Designing a minibinder against rifampin ADP-ribosyl transferase

The target was rifampin ADP-ribosyl transferase from Actinomycetes: MADTPERFREHESGAYFHGTRADLRVGDFLTPGHRSNYRREHISNYVYVTKVLDGAVLAAEMAVGDGRPRVYIVEPQDDVHDDPNVTDKKFPGNPTRSYRSARPVRVVGEMTDWVGHSPEYLRQFRAGLEALRQRGEAVLYD

The starting binder was: GDVLGFIIEQIEELKKYRKSKHKFSSIMFTLYFLLENFDGSKEQLKQLRASLKQAIASFDENDEEEAEKLEELREMLKGIENAIAEQ

Co-folded model of the target and the binder:
Amino acid sequence: MADTPERFREHESGAYFHGTRADLRVGDFLTPGHRSNYRREHISNYVYVTKVLDGAVLAAEMAVGDGRPRVYIVEPQDDVHDDPNVTDKKFPGNPTRSYRSARPVRVVGEMTDWVGHSPEYLRQFRAGLEALRQRGEAVLYD
Amino acid sequence: GDVLGFIIEQIEELKKYRKSKHKFSSIMFTLYFLLENFDGSKEQLKQLRASLKQAIASFDENDEEEAEKLEELREMLKGIENAIAEQ
Repeated sequence: MADTPERFREHESGAYFHGTRADLRVGDFLTPGHRSNYRREHISNYVYVTKVLDGAVLAAEMAVGDGRPRVYIVEPQDDVHDDPNVTDKKFPGNPTRSYRSARPVRVVGEMTDWVGHSPEYLRQFRAGLEALRQRGEAVLYD
Repeated sequence: GDVLGFIIEQIEELKKYRKSKHKFSSIMFTLYFLLENFDGSKEQLKQLRASLKQAIASFDENDEEEAEKLEELREMLKGIENAIAEQ
């Protein structure tokens, strides 16, 4: 089997980033079954996490809700699994290093030193996702 | 919106961020996420390949920071080339 480049190897450490607008504290648990950050009428069966800070930033900015975007450092309580929306499709492996957990994840910190995107960038990204969603192909982080 | 147009625009934006770790990483995340799910024609994929090759050509492989970014871009290019070949 061809080796996956090292930056695409999954599960090599215990901590991940999670982007949200929810106001959380160290010690809080993010539990699957909460209302979707992207579609208010959906209940998400997973908590989505990534090893890429800028991916979590984008997820936080894309989330619906009144709170400011926040990026937390989280530790899964059980195994995480590759996000099938961005794993082994056009690109082998999981280049966005995106995962999801069917079990709670614990907040262990917050990243505050990050730079977000312009409103124009976010509008175009949303439009792109909506075009892909109409084909039934894209799910973005909760 | 025109998702192909936005993708090509973001590829062009990479030229501005040869020395920016966070902006480059942010654009790469966007590109991977959209491209993984982009069901484009062979001709559209060839447009993407051409755009990516032009962006790659603008980086200096002798600069250590830009060389790391080039490694990522060449891997993305390989994925686009494989997608073209599979059609």

All structures and binding effects described here were predicted by computation, and none was measured in an experiment.

1. The first mutant of the binder was N37Q+E71D. N37, on helix 2, hydrogen-bonded to target K89 and the N85 backbone, while E71, on helix 4, formed a salt bridge with target R7. The predicted effect was neutral, so the starting design remained the incumbent. Q37 rested against target V86 instead, and D71 found no lasting partner, suggesting that the original polar contacts were dispensable.

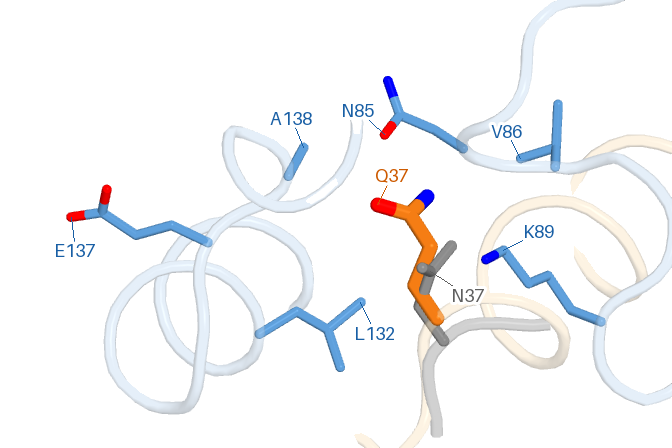
Binder N37Q, old side chain in gray and new in orange, with target N85, V86 and K89 in blue. Throughout, dashed lines are the polar contacts of just the one model drawn; the text counts only contacts that most of the models share.

2. In F6N+G79L, the binder's F6, on helix 1, had lain against target Y121, Q124 and F125, while G79, on helix 4, grazed target K90 and F91. This mutant was far inferior by the score. It could not be placed reliably on the target. Losing a ring beside two aromatic residues was a plausible cause, though the added leucine could also have interfered.

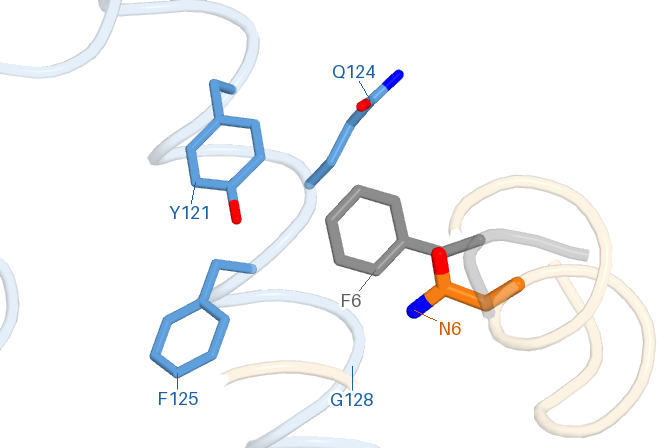
Binder F6N with target Y121, Q124, F125 and G128.

3. Q10E+L34F changed Q10 on helix 1, which touched target Y121, and L34 on helix 2, which touched target F125. The score was essentially unchanged, and the incumbent stayed. E10 hydrogen-bonded to target Y121, and F34 extended to target G128 and L132. Binder S26 and T30 lost their hydrogen bonds to the target, however, perhaps offsetting those gains.

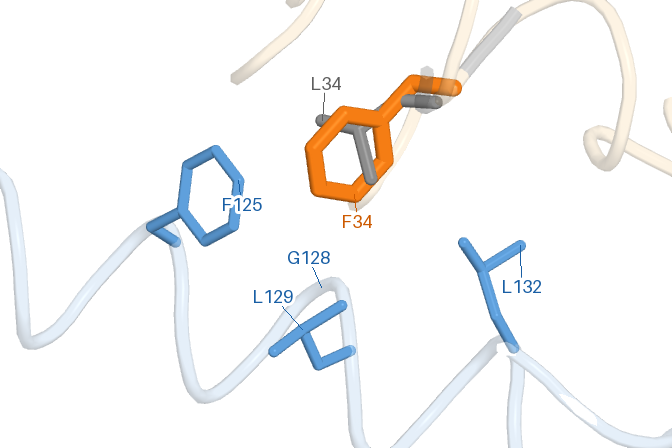
Binder L34F with target F125, G128, L129 and L132.

4. Next came L35V+L45M. L35, on helix 2, leaned on target F91 and made a backbone hydrogen bond to target K90, which L45 on helix 3 scarcely reached. The mutant was about level with the incumbent and was set aside. V35 kept both interactions and M45 settled against K90, so the smaller valine appeared adequate.

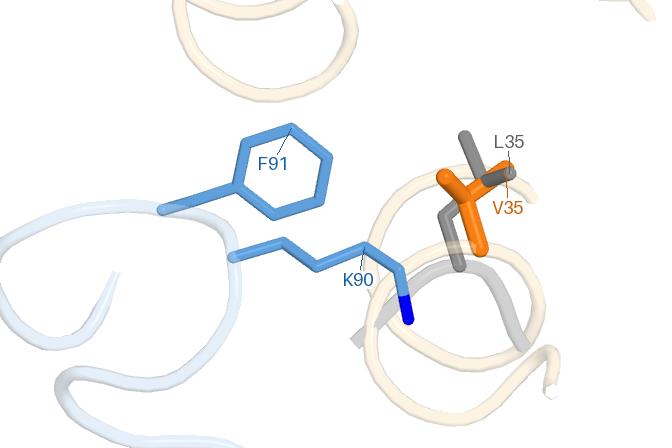
Binder L35V with target K90 and F91.

5. S26G+E36Q altered helix 2. S26 touched target D54 and hydrogen-bonded to target H117; E36 lay against target V86, K89 and F91, bonding to the backbone of K90 and F91. The predicted effect was positive, and this mutant became the incumbent. G26 made little contact, while Q36 added hydrogen bonds to the target backbone at V86 and K90. An amide can donate as well as accept hydrogen bonds, which probably suited this loop, although neither substitution was tested alone.

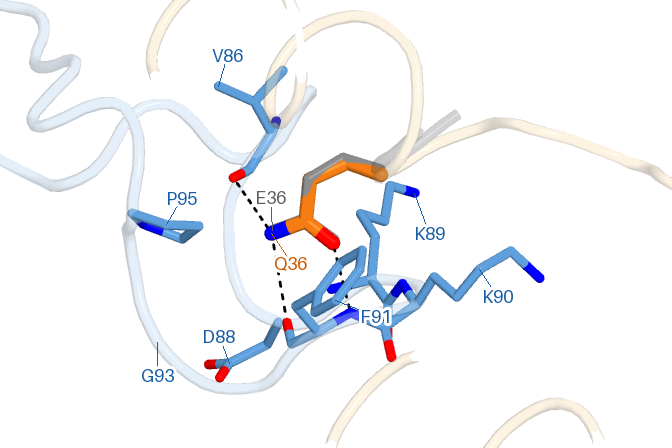
Binder E36Q with target V86, K89, K90 and F91.

6. F6L+S25T+L35V replaced F6 at the target's Y121 and F125 patch, S25 on helix 2 at the fringe of target V52, and L35 against target F91. The predicted effect was strongly negative. L6 reached only target Q124, while T25 and V35 behaved like their predecessors. Since L35V had been tolerated earlier, lost aromatic packing was the likeliest explanation.

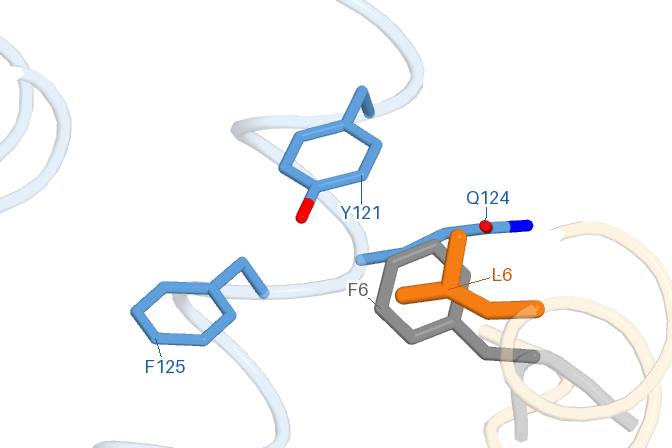
Binder F6L with target Y121, Q124 and F125.

7. H22M+F38D+A83W involved three parts of the binder. H22, on helix 2, contacted target D3 and L53; loop residue F38 bonded through its backbone to target K90, which A83 on helix 4 also touched. The score hardly moved, leaving the incumbent in place. M22 kept only L53, D38 lost the hydrogen bond, and W83 added target F91, so gains and losses may have balanced.

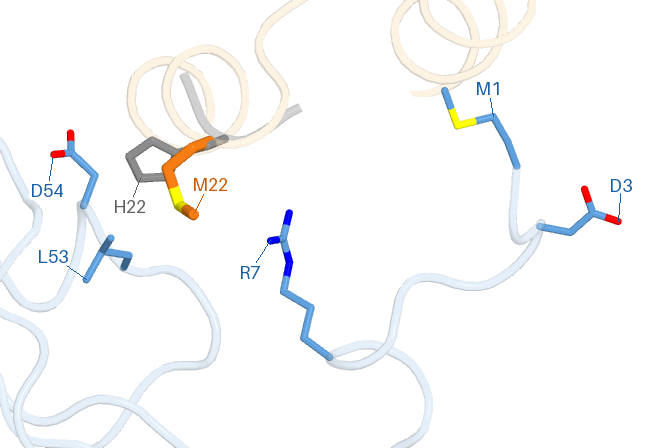
Binder H22M with target D3, L53 and D54.

8. In E9I+F29Y, the original E9 on helix 1 only brushed target Q124, whereas F29 on helix 2 sat against target V52, G55 and T96. With a neutral predicted effect, neither substitution was retained. I9 had no persistent contact, and Y29 kept the ring's partners while adding target L58. That site apparently had room for a hydroxyl without rewarding it.

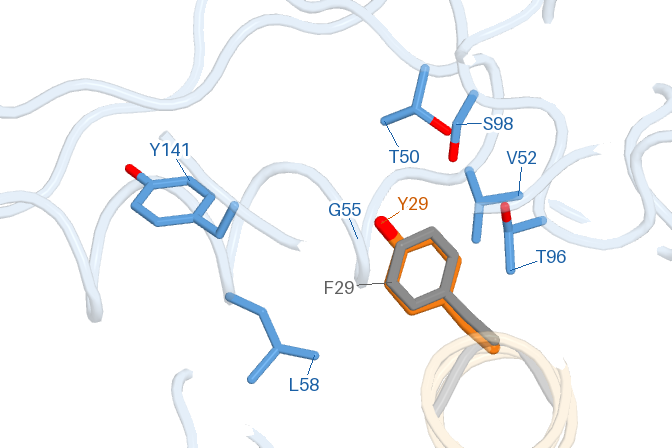
Binder F29Y with target V52, G55, L58 and T96.

9. E9Y+L35F put aromatic rings in place of E9, near target Q124, and L35, against target F91. By the score, it was inferior to the incumbent. Y9 had no stable partner, and F35 still touched F91. The contacts did not explain the decline.

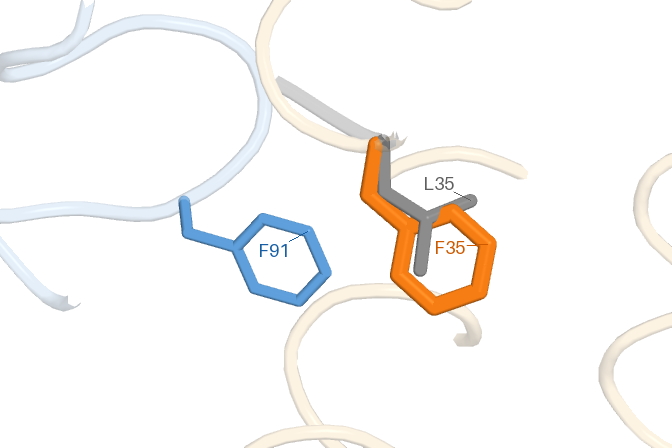
Binder L35F with target F91.

10. F6M+M76Y exchanged the ring facing target Y121, Q124 and F125, along with the helix 4 methionine touching target F91. A large negative effect was predicted. Both new residues kept those partners, but binder T30 lost target F125, and binder Q36 and N37 each lost a hydrogen bond to the target backbone. Methionine may have been a poor stand-in for a flat ring, or the tyrosine may have shifted the fit.

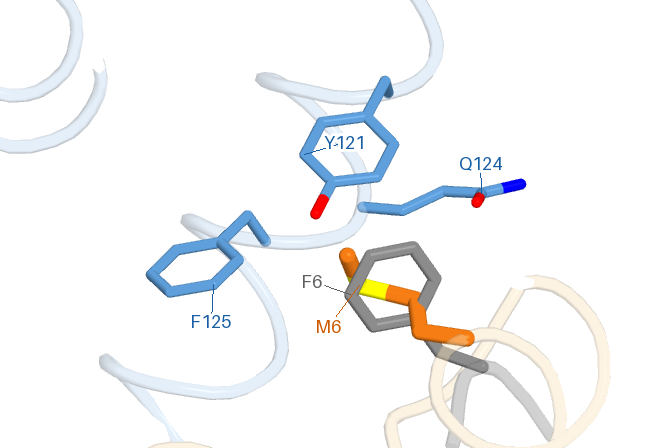
Binder F6M with target Y121, Q124 and F125.

11. E9F+S25A+Q36M changed two residues with only glancing contacts, at target Q124 and V52, plus Q36, which hydrogen-bonded to the target backbone at V86, K90 and F91. It proved far inferior by the score, and no dependable binding arrangement emerged. Methionine could not reproduce the amide's hydrogen bonds, making Q36M the leading suspect, though the other substitutions were not cleared.

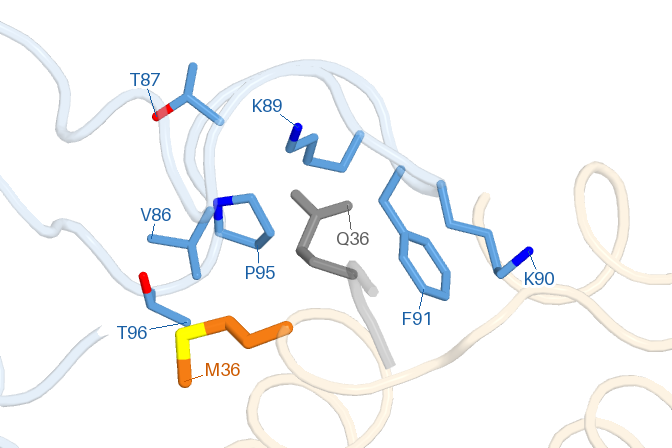
Binder Q36M, overlaid on the incumbent's pose, with target V86, K89, K90 and F91.

12. F33Y+L34Q changed neighbors on helix 2. F33 nestled among target V86, T96, F125 and L129, and L34 touched F125. The predicted effect was negligible, and the incumbent stood. Y33 kept its partners and added target Y141, while Q34 hydrogen-bonded to the backbone of target F125, possibly compensating for the leucine's lost packing.

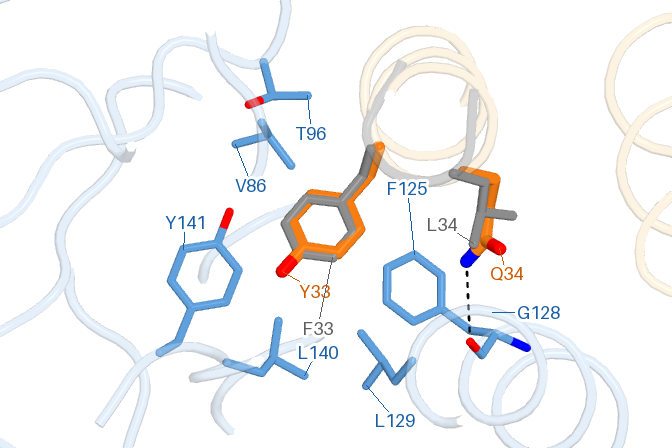
Binder F33Y+L34Q with target V86, T96, F125, L129 and Y141.

13. F6S+G26F+F33Y replaced F6 at the target's aromatic patch, G26 near target D54, and F33 among target V86, T96, F125 and L129. The predicted effect was sharply negative. The mutant's position on the target was too uncertain to assign contacts. Because F33Y had been tolerated, removal of the ring at 6 or crowding at 26 seemed more likely responsible.

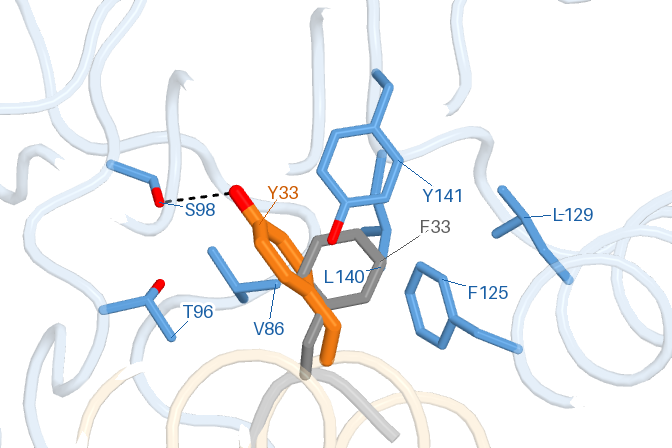
Binder F33Y with target V86, T96, F125 and L129.

14. H22K+L34W replaced the histidine contacting target D3 and L53 and the leucine contacting target F125. It was neither superior nor inferior by the score, and was not carried forward. K22 formed a salt bridge with target D113, and W34 spread across target F125, G128, L129 and L132, while binder M76 lost target F91. Broader coverage from position 34 again seemed to offer little.

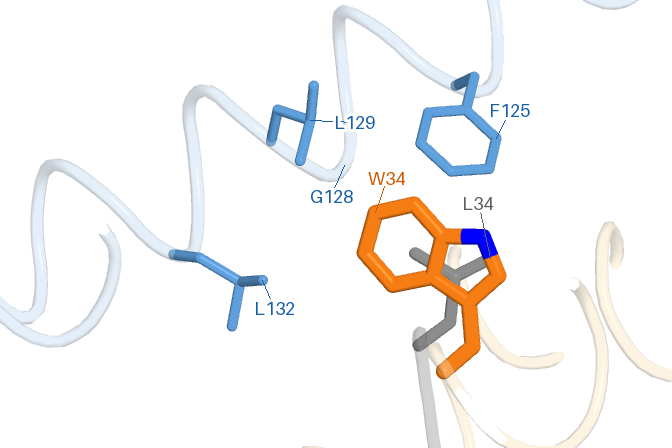
Binder L34W with target F125, G128, L129 and L132.

15. F6H+L34R changed two binder residues touching target F125, with F6 also meeting target Y121 and Q124. The score placed it far below the incumbent. H6 retained only Q124, whereas R34 still lay against F125. The smaller, more polar ring probably fitted the aromatic patch poorly, although a charge beside F125 could also have hurt.

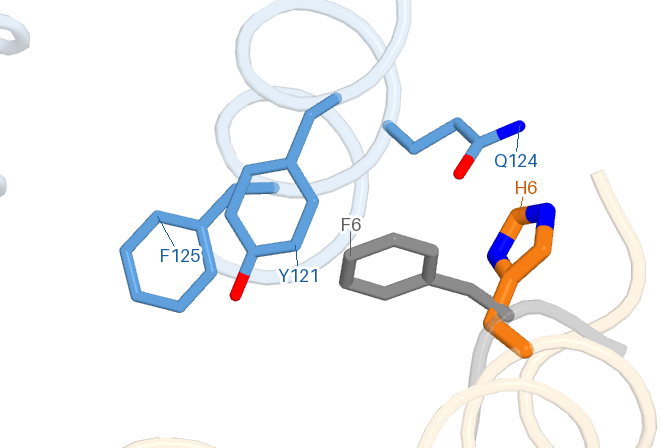
Binder F6H with target Y121, Q124 and F125.

16. In H22R+S25E+A83Q, the old H22 contacted target D3 and L53, S25 skimmed target V52, and A83 touched target K90. This mutant was superior by the score and became the incumbent. R22 formed a salt bridge with target D54, hydrogen-bonded to the target's D113 backbone and lay against its L53 and W114. E25 paired with target R97 and rested on V52, while Q83 bonded to the backbone of target K90. Complementary charges plausibly helped, but no single substitution could be credited.

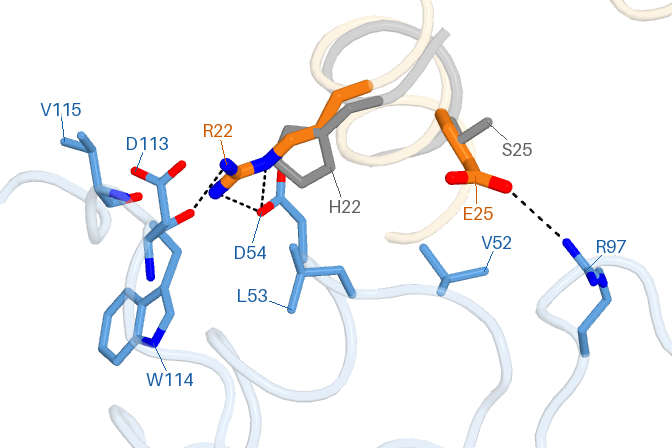
Binder H22R+S25E with target V52, L53, D54, R97, D113 and W114.

The best design, far superior to the start by the score and with a confidently predicted interface, carried H22R+S25E+S26G+E36Q+A83Q: GDVLGFIIEQIEELKKYRKSKRKFEGIMFTLYFLLQNFDGSKEQLKQLRASLKQAIASFDENDEEEAEKLEELREMLKGIENQIAEQ

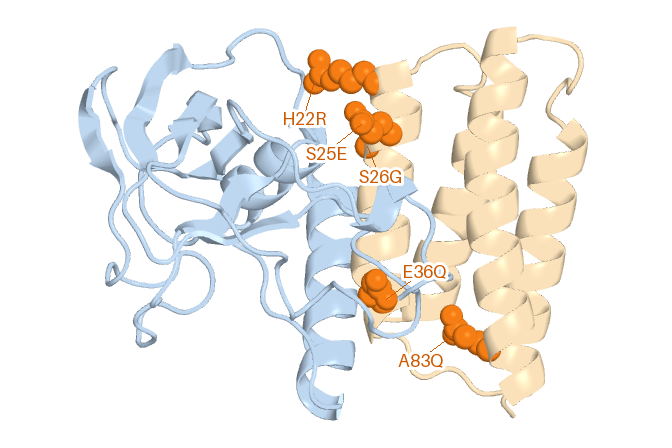
The whole final complex, with the target in pale blue, the binder in pale orange and side chains differing from the start as orange spheres.

Taken together, the predictions favored an interface carried by binder helix 2 and supported by helices 1 and 4. Its nonpolar core set binder F6 against target Y121 and F125, binder F29 against target V52, G55 and T96, and binder F33 among target V86, F125 and L129. Binder Y32, L35 and I80 gathered around target F91. Tyrosine was tolerated at binder positions 29 and 33, valine at 35, and phenylalanine, tryptophan or glutamine at 34, all without evident gain.

Around that core, the predictions favored polar groups matched to the target. Glutamine at binder position 36, introduced with glycine at 26, engaged the target's loop backbone between V86 and G93. Arginine at 22, glutamate at 25 and glutamine at 83, favored as a set, met target D54, R97 and K90, respectively.

The clearest thing to avoid was replacing binder F6: every mutant that did so was far inferior in predicted binding, although each carried other substitutions too. Methionine at 36 and phenylalanine at 26 or 35 also warranted caution, on the weaker evidence of one combined mutant each.